Designing a nanobody against nucleoside 2-deoxyribosyltransferase

The target is nucleoside 2-deoxyribosyltransferase: MKIYLIGSLRNPAVPLLGNELRKLGFEVFDEWFGAGPEADDYWQKYEQTRGRHYKEALYGLEAENIYLFDRRNLDASDLAVMLLPAGKSGHIEFGYAIGQGKPGYILFDEEPERWDVMYQFASGVFFNQQELLSSISSWVSVSQ

The starting nanobody, numbered sequentially along its chain: EVQLVESGGGLVQAGGSLRLSCVASGIDISKDILAWYRQPPGNERDWVATIIGGLKIYADSVKGRFTVSRDNAKNTLYLQMNSLEPEDTATYYCWDYYNDIWGQGTLVTVSS

Backbone model:
């Protein structure tokens, strides 16, 4: 079973959760975290220094390589886990997985300051890692 | 206090079978996440199998040969090992995820 792990490049809890999931025997994709917390900023600075505007940069080779790497691994996953807080890209990826018919689970680090009803798209919303794992187990049992 | 005690290890010929037991105390295994690991001589612990509710997950090296199960009435986790190979020789440990507790291990030796 392959998990696409979603979160912020600035959140060190991402690879820690990935390791916990691997200890349980899951395959986990969190290698995108290796790009580092400033990866988007460095890409933007490089492209701007080249004199490129966003539209040209978005369809450039550097952006394409990152997109294909993440998209390929997202498509190959059986389910998604989004560790909040996460950014726009994480929410797009999560919504894409749900749209493919995959289960998606959300783990909050704390009670959110801003409430968003659209998180109801998730297969489950949790504040506790143990409850998250129990929900994944229940879904697999029903789907088989 | 949470304790895990493995048993059922021993010497077996290649192609043989063994069933390992892990008796738990201080926890209710029906609501727990439990795993089997093994440590081959001179190597690190390798993951073998995990049970989460009704979900059972296996390492590729043991798929189709090993079966993890539990008996809630006996508070016991099992590992049924079939078609044993010399490479399965290891000390086998059960592990409780929630408490991060290991058993003492049980030695399995598979002779050629």
């Amino acid at each position: 079973m392959k998990i696409y792990l979603i979160g912020s490049l600035r959140n060190p809890a991402v690879p820690l959760l990935g390791n916990e999931l691997r200890k349980l025997g899951f395959e986990v994709f969190d290698e995108w975290f290796g790009a580092g917390p400033e990866a988007d900023d460095y890409w933007q600075k490089y492209e701007q220094t080249r004199g490129r505007h966003y539209k040209e940069a978005l369809y450039g080779l550097e952006a394409e390589n990152i997109y294909l790497f993440d998209r390929r691994n997202l498509d190959a996953s059986d389910l998604a886990v989004m560790l909040l807080p996460a950014g726009k890209s994480g929410h797009i990826e999560f919504g894409y997985a749900i749209g493919q018919g995959k289960p998606g689970y959300i783990l909050f680090d704390e009670e959110p300051e801003r409430w968003d009803v659209m998180y109801q798209f998730a297969s489950g919303v949790f504040f506790n890692q143990q409850e998250l794992l129990s929900s994944i187990s229940s879904w697999v049992s029903v789907s088989q | 206090e949470v304790q895990l005690v493995e048993s059922g290890g021993g010497l077996v010929q290649a192609g043989g079978s063994l069933r390992l037991s892990c008796v738990a105390s201080g926890i209710d295994i029906s609501k727990d996440i439990l795993a089997w690991y093994r440590q081959p001589p001179g190597n690190e612990r390798d993951w073998v199998a995990t049970i989460i509710g009704g979900l059972k997950i296996y390492a590729d090296s043991v798929k189709g040969r090993f079966t993890v199960s539990r008996d809630n009435a006996k508070n016991t986790l099992y590992l049924q090992m079939n078609s044993l190979e010399p490479e399965d020789t290891a000390t086998y440990y059960c592990w409780d995820y929630y408490n991060d507790i290991w058993g003492q291990g049980t030695l399995v030796t598979v002779s050629s």

All structures and effects on binding described here are computed predictions, not measurements.

Q: What do Gly53→Val and Gly54→Asp do in the binder's CDR2 loop? Both glycines graze the target's Ser137, and Gly54 also brushes Ser141.

A: Predicted affinity increases, and this design becomes the parent. Val53 adds a light touch on the target's Ser134, Asp54 keeps the same faint contacts, and the binder's Leu55 leaves the target's Phe26. The contacts explain little, though replacing glycines may stiffen the loop.

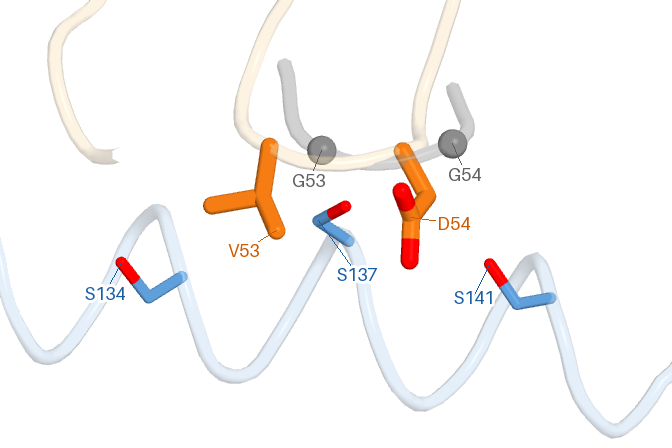
Gly53→Val and Gly54→Asp near target Ser134, Ser137 and Ser141, with old side chains gray, new ones orange and target residues blue. These views use one predicted model apiece and draw its polar contacts as dashes; a bond that most other predictions lack is treated as absent in the text.

Q: What about Ile52→Leu in CDR2? Ile52 rests against the target's Phe26, Leu133 and Ser137, and shares a backbone hydrogen bond with Ser137.

A: Predicted affinity decreases, so the parent stays. Leu52 keeps these contacts, and the binder's Leu55 regains Phe26. Nothing there accounts for the loss, but isoleucine's shape may fit better.

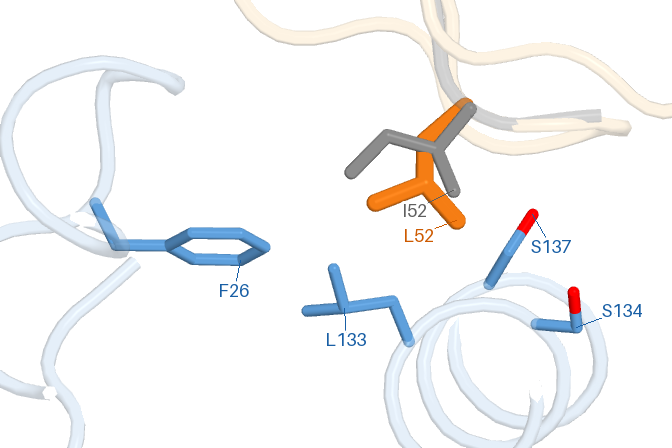
Ile52→Leu beside target Phe26, Leu133 and Ser137.

Q: How do Ile33→Leu in CDR1 and Tyr97→Val and Tyr98→Lys in CDR3 fare? Ile33 meets the target's Leu133 and Tyr98 its Gln130. Tyr97 hydrogen-bonds to the target's Glu20 and Gln129 while lying against Leu24 and Leu133.

A: There is a large decrease in predicted affinity, and the substitutions are dropped. No reliable complex emerges. Valine cannot make tyrosine's side-chain hydrogen bonds, but any of the three could contribute.

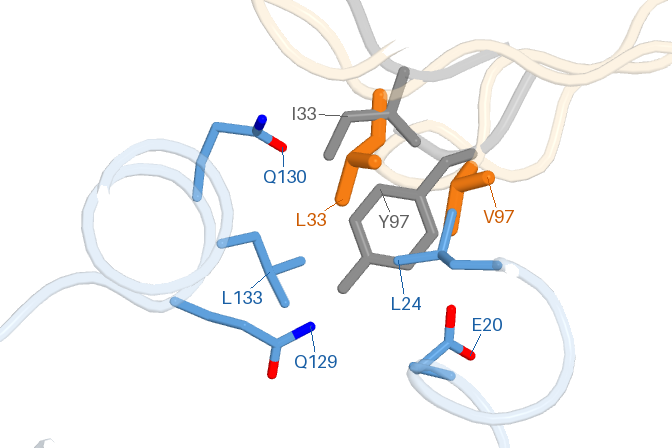
Tyr97→Val and Ile33→Leu near target Glu20, Leu24, Gln129 and Leu133.

Q: And Tyr97→Ile with Tyr98→Phe, at the CDR3 positions facing the target's Glu20, Leu24, Gln129, Gln130 and Leu133?

A: Predicted affinity decreases sharply, leaving the parent in place. The binder adopts another pose, with Ile97 against the target's Glu31, Gly34 and Phe69, and Phe98 against Phe69 and Arg72, with a backbone hydrogen bond to the latter. The original pose has probably lost an anchor.

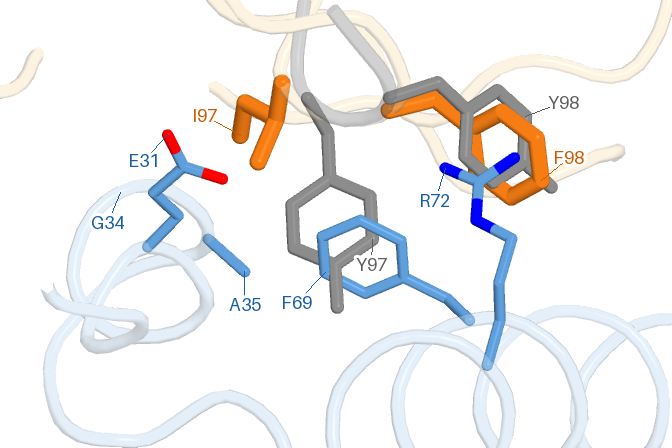
Tyr97→Ile and Tyr98→Phe, with the designs superimposed, near target Glu31, Gly34, Phe69 and Arg72.

Q: What follows from Thr50→Leu, Ile52→Val and Tyr97→Arg? Thr50, in CDR2, touches the target's Leu24 and hydrogen-bonds to its backbone, while the other two both contact its Leu133.

A: The parent is kept, as predicted affinity decreases greatly. No pose is dependable. Losing threonine's hydroxyl and placing a charge beside leucines are both plausible costs.

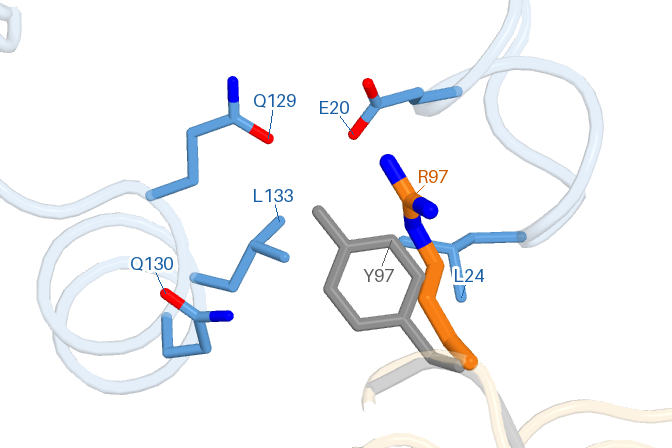
Tyr97→Arg, overlaid on the parent's pose, near target Glu20, Leu24 and Leu133.

Q: What does Tyr97→Phe do alone? It removes just the hydroxyl from the residue that hydrogen-bonds to the target's Glu20 and Gln129.

A: Predicted affinity decreases, and tyrosine stays. Phe97 lies against the target's Glu20, Leu24 and Leu133 but forms no hydrogen bonds. This suggests that the hydroxyl contributes beyond what the ring provides.

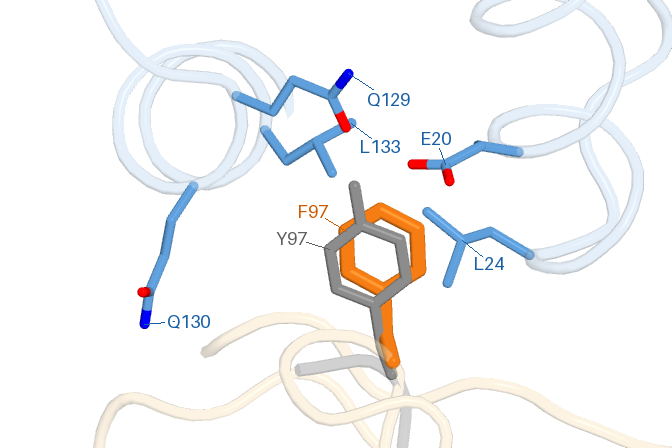
Tyr97→Phe among target Glu20, Leu24, Gln129 and Leu133.

Q: Next door, the binder's Tyr98 leans on the target's Gln130. What happens with Tyr98→Leu?

A: This step increases predicted affinity and gives the new parent. Leu98 keeps the contact, and the binder's Ile33 now reaches Gln130 too. The smaller side chain may let the loops settle closer to the target's helix.

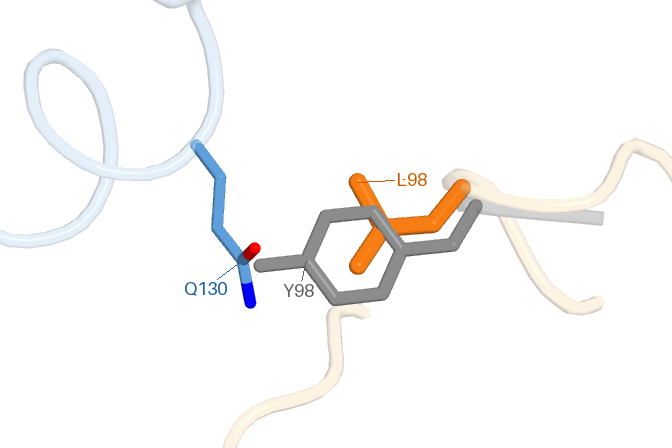
Tyr98→Leu beside target Gln130.

Q: How about Lys31→Asp and Asp32→Pro in CDR1, with Ile57→Leu in CDR2? Lys31 has a backbone hydrogen bond with the target's Gln130, Asp32 grazes that residue, and Ile57 sits on the target's Phe26.

A: Predicted affinity increases, and all three are carried forward. Asp31 and Pro32 make no lasting target contact, Leu57 stays on Phe26, and the binder's Leu55 rejoins it there. Better packing around that ring or a stiffer CDR1 could be responsible, but the effects cannot be separated.

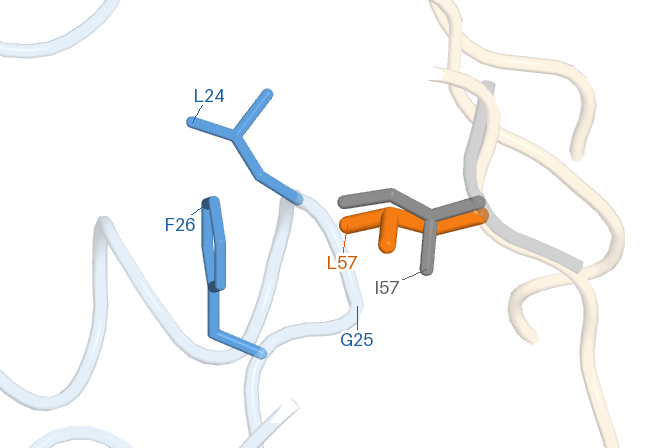
Ile57→Leu near target Leu24, Gly25 and Phe26.

Q: What comes of Ile52→Leu, Tyr97→Gln and Asp100→Tyr? The first two positions flank the target's Leu133, while Asp100, in CDR3, only skims its Lys23.

A: A steep decrease in predicted affinity leaves the parent unchanged. The binder has no trustworthy placement. Leu52 was already unfavorable alone, and losing the ring at 97 likely adds to that.

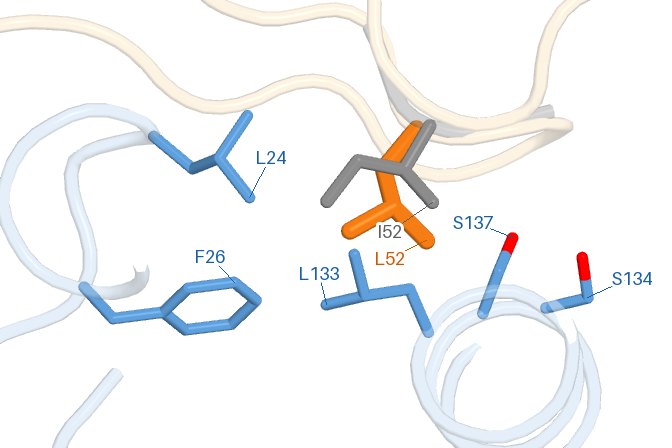
Ile52→Leu, overlaid on the parent's pose, near target Phe26, Leu133 and Ser137.

Q: What if Asp54→Gly accompanies Tyr97→Phe? Asp54 now has a backbone hydrogen bond with the target's Ser137, and Tyr97 still bonds to its Glu20 and Gln129.

A: Predicted affinity decreases a great deal, and neither is kept. Gly54 preserves its bond, while Phe97 packs in place without hydrogen bonds. The drop exceeds that for Phe97 alone, hinting that Asp54 steadies the loop, although the parents differ.

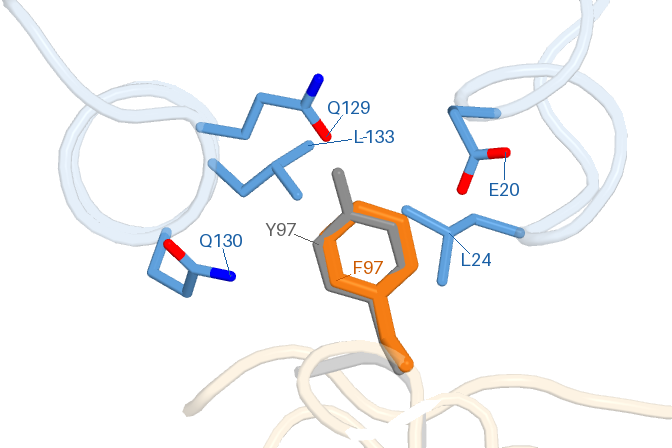
Tyr97→Phe among target Glu20, Leu24, Gln129 and Leu133.

Q: How does the binder respond to Ile52→Val and Tyr97→Ser? Ile52 covers the target's Phe26 and Leu133, and Tyr97 its Leu24 and Leu133.

A: Predicted affinity decreases steeply, so the parent stands. No convincing pose is found. Both side chains shrink, probably leaving the hydrophobic patch poorly covered, and serine's hydroxyl lacks tyrosine's reach.

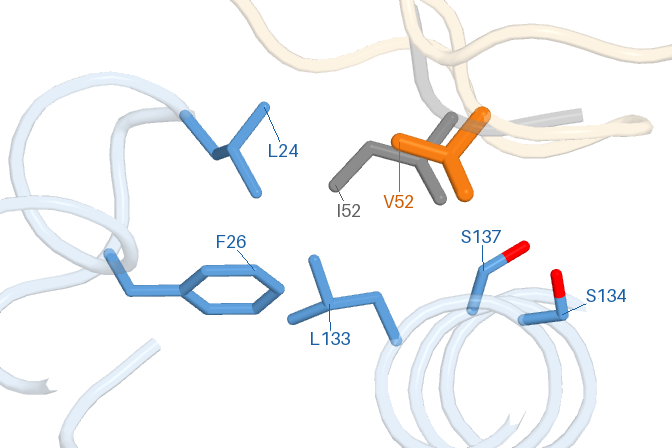
Ile52→Val near target Leu24, Phe26 and Leu133.

Q: What is the effect of Tyr97→Gln by itself, at the position bridging the target's Glu20, Leu24, Gln129 and Leu133?

A: The decrease in predicted affinity is large, and Tyr97 remains. Gln97 touches Leu24 and hydrogen-bonds to the target's Gln130, but loses Glu20, Gln129 and Leu133. A flexible polar group appears a poor substitute for a ring that both packs and positions a hydroxyl.

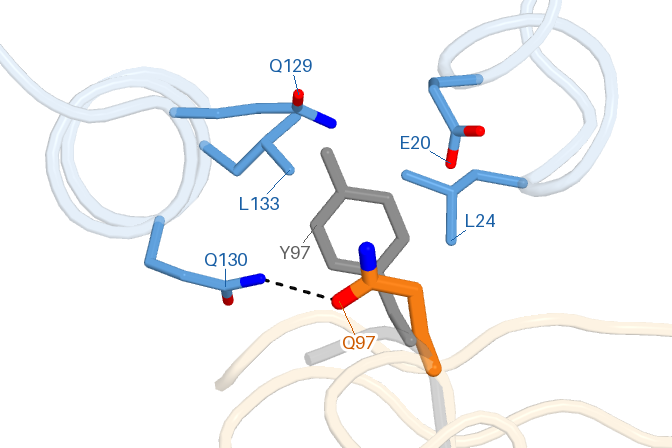
Tyr97→Gln near target Glu20, Leu24, Gln129, Gln130 and Leu133.

Q: What about Leu55→Ile in CDR2? Leu55 nestles against the target's Phe26, Ser137 and Val140, with a backbone hydrogen bond to Ser137.

A: Predicted affinity decreases sharply, and the substitution is discarded. Ile55 still touches Ser137 and Val140 but loses Phe26 and the hydrogen bond. Branching closer to the backbone may shorten its reach and distort the loop.

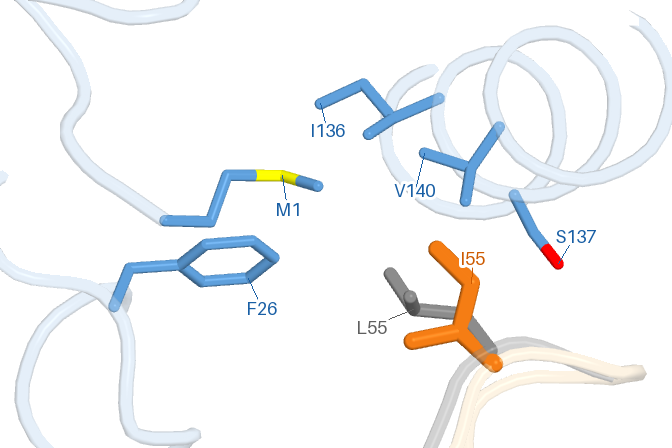
Leu55→Ile beside target Phe26, Ser137 and Val140.

Q: And Asp54→Ile with Tyr97→Gln? Asp54 bonds through the backbone to the target's Ser137, and Tyr97 engages its Glu20, Leu24, Gln129 and Leu133.

A: The parent holds, with predicted affinity greatly decreased in the variant. Its pose is uncertain. Gln97 alone causes a large loss, so this says little about Ile54.

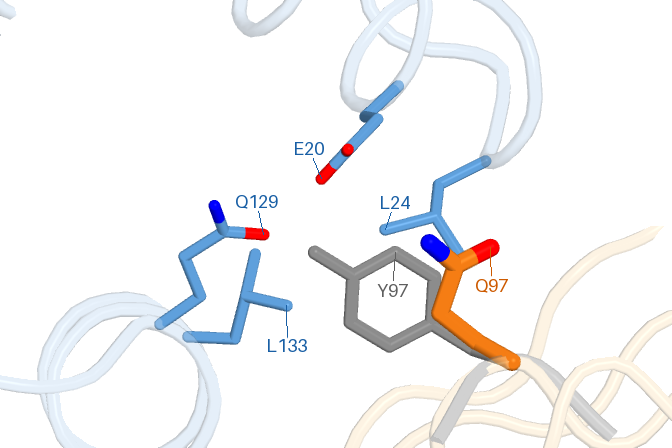
Tyr97→Gln, overlaid on the parent's pose, near target Glu20, Leu24, Gln129 and Leu133.

Q: What do Asp54→Glu and Leu57→Gly do, at the CDR2 positions meeting the target's Ser137 and Phe26 respectively?

A: They bring a large decrease in predicted affinity and are set aside. No reliable complex forms. Glycine offers no side chain to cover Phe26, a likely cost, though Glu54 may share the blame.

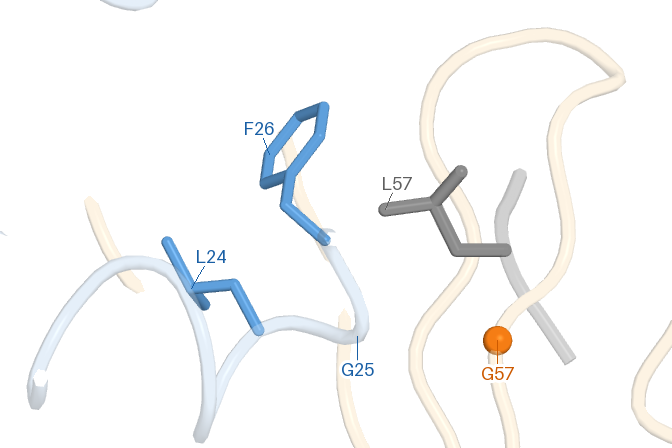
Leu57→Gly near target Leu24, Gly25 and Phe26.

Q: How do Thr50→Pro, Val53→Ala and Asp54→Asn play out? These CDR2 residues contact the target's Leu24, Ser134 and Ser137 respectively.

A: Predicted affinity decreases heavily, and the parent is retained. The pose cannot be trusted. Proline lacks threonine's hydroxyl and may disrupt the binder's strand, but no substitution is isolated here.

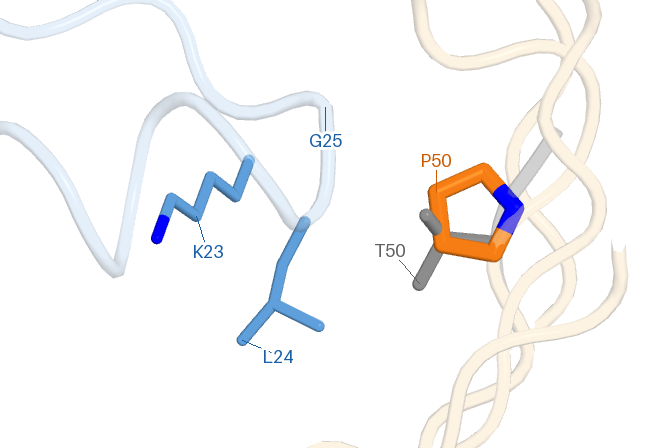
Thr50→Pro near target Lys23, Leu24 and Gly25.

Q: What about Val53→Pro, Leu55→Lys and Leu98→Tyr? Val53 touches the target's Ser134, Leu55 its Phe26, Ser137 and Val140, and Leu98 its Gln130.

A: Predicted affinity decreases markedly, so none is adopted. No clear pose emerges. Lysine plausibly suits the hydrophobic site poorly, proline may strain the loop, and Tyr98 undoes an earlier gain.

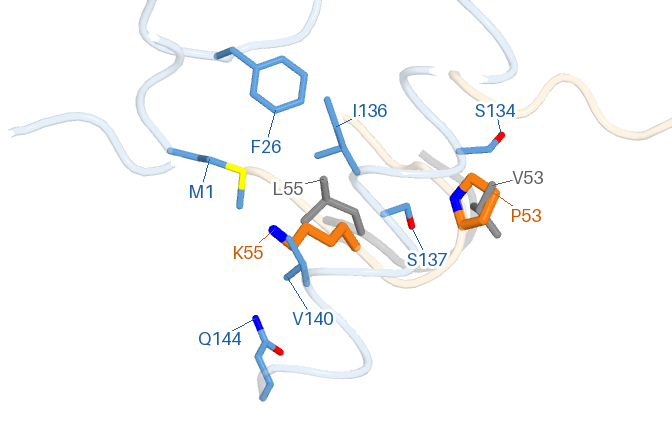
Leu55→Lys and Val53→Pro, overlaid on the parent's pose, near target Phe26, Ser134, Ser137 and Val140.

Q: What results from Ile33→Val, Tyr97→Asp and Leu98→Phe? Ile33 spans the target's Leu24, Gln130 and Leu133, Tyr97 bonds to its Glu20 and Gln129, and Leu98 rests on its Gln130.

A: There is a large decrease in predicted affinity, and the parent stays. Val33 loses Gln130, Phe98 keeps it, and Asp97 retains only Leu24. Asp97 may also be repelled by the target's Glu20.

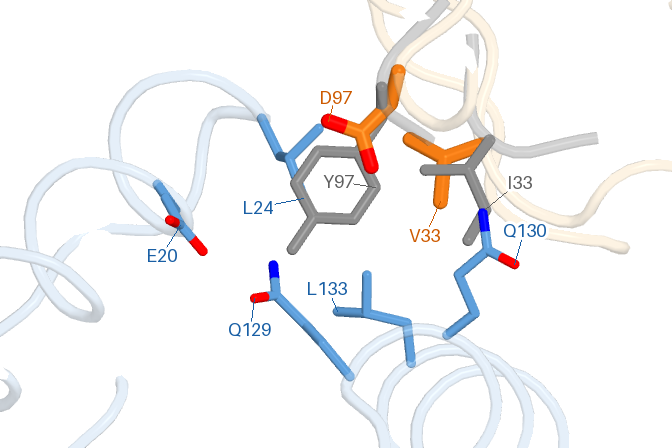
Tyr97→Asp and Ile33→Val near target Glu20, Leu24, Gln130 and Leu133.

The best design carries Lys31→Asp, Asp32→Pro, Gly53→Val, Gly54→Asp, Ile57→Leu and Tyr98→Leu. Its interface is confidently modelled, and its predicted affinity is far above that of the start.

Its sequence is: EVQLVESGGGLVQAGGSLRLSCVASGIDISDPILAWYRQPPGNERDWVATIIVDLKLYADSVKGRFTVSRDNAKNTLYLQMNSLEPEDTATYYCWDYLNDIWGQGTLVTVSS

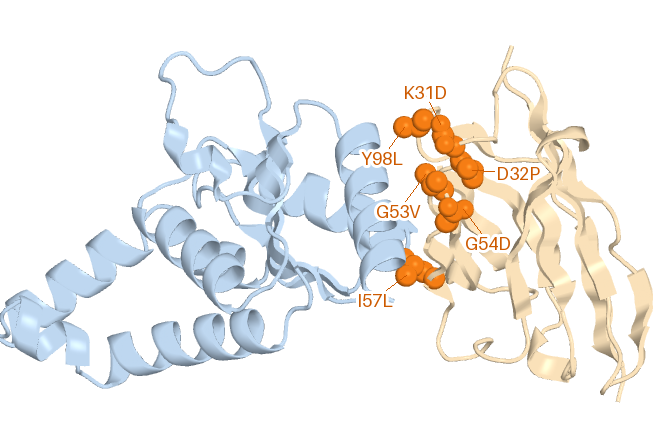
The whole complex, with the target pale blue, the binder pale orange and side chains that differ from the start as orange spheres.

For this target, the predictions favor hydrophobic cover over its Leu24, Phe26, Leu133 and Val140, edged with hydrogen bonds. Binder position 97 wants tyrosine, whose ring lies on the target's leucines while its hydroxyl reaches Glu20 and Gln129. Shape matters too: the binder does better with isoleucine at 52 and leucine at 55 than with either swapped for the other, and leucine beats tyrosine at 98.

The binder's Val53, Asp54 and Leu57, along the target's Ser134, Ser137 and Phe26, are favored only as parts of combinations, as are Asp31 and Pro32. Its Ile33 and Thr50 belong to the modelled interface but were never changed alone. Its Tyr37, Trp47 and Trp95, around the target's Lys23 to Gly25, were never varied.

The predictions argue against replacing the binder's Tyr97 or disturbing the CDR2 backbone bonds to the target's Ser137. More tentatively, they disfavor shrinking or charging the side chains that cover the hydrophobic patch.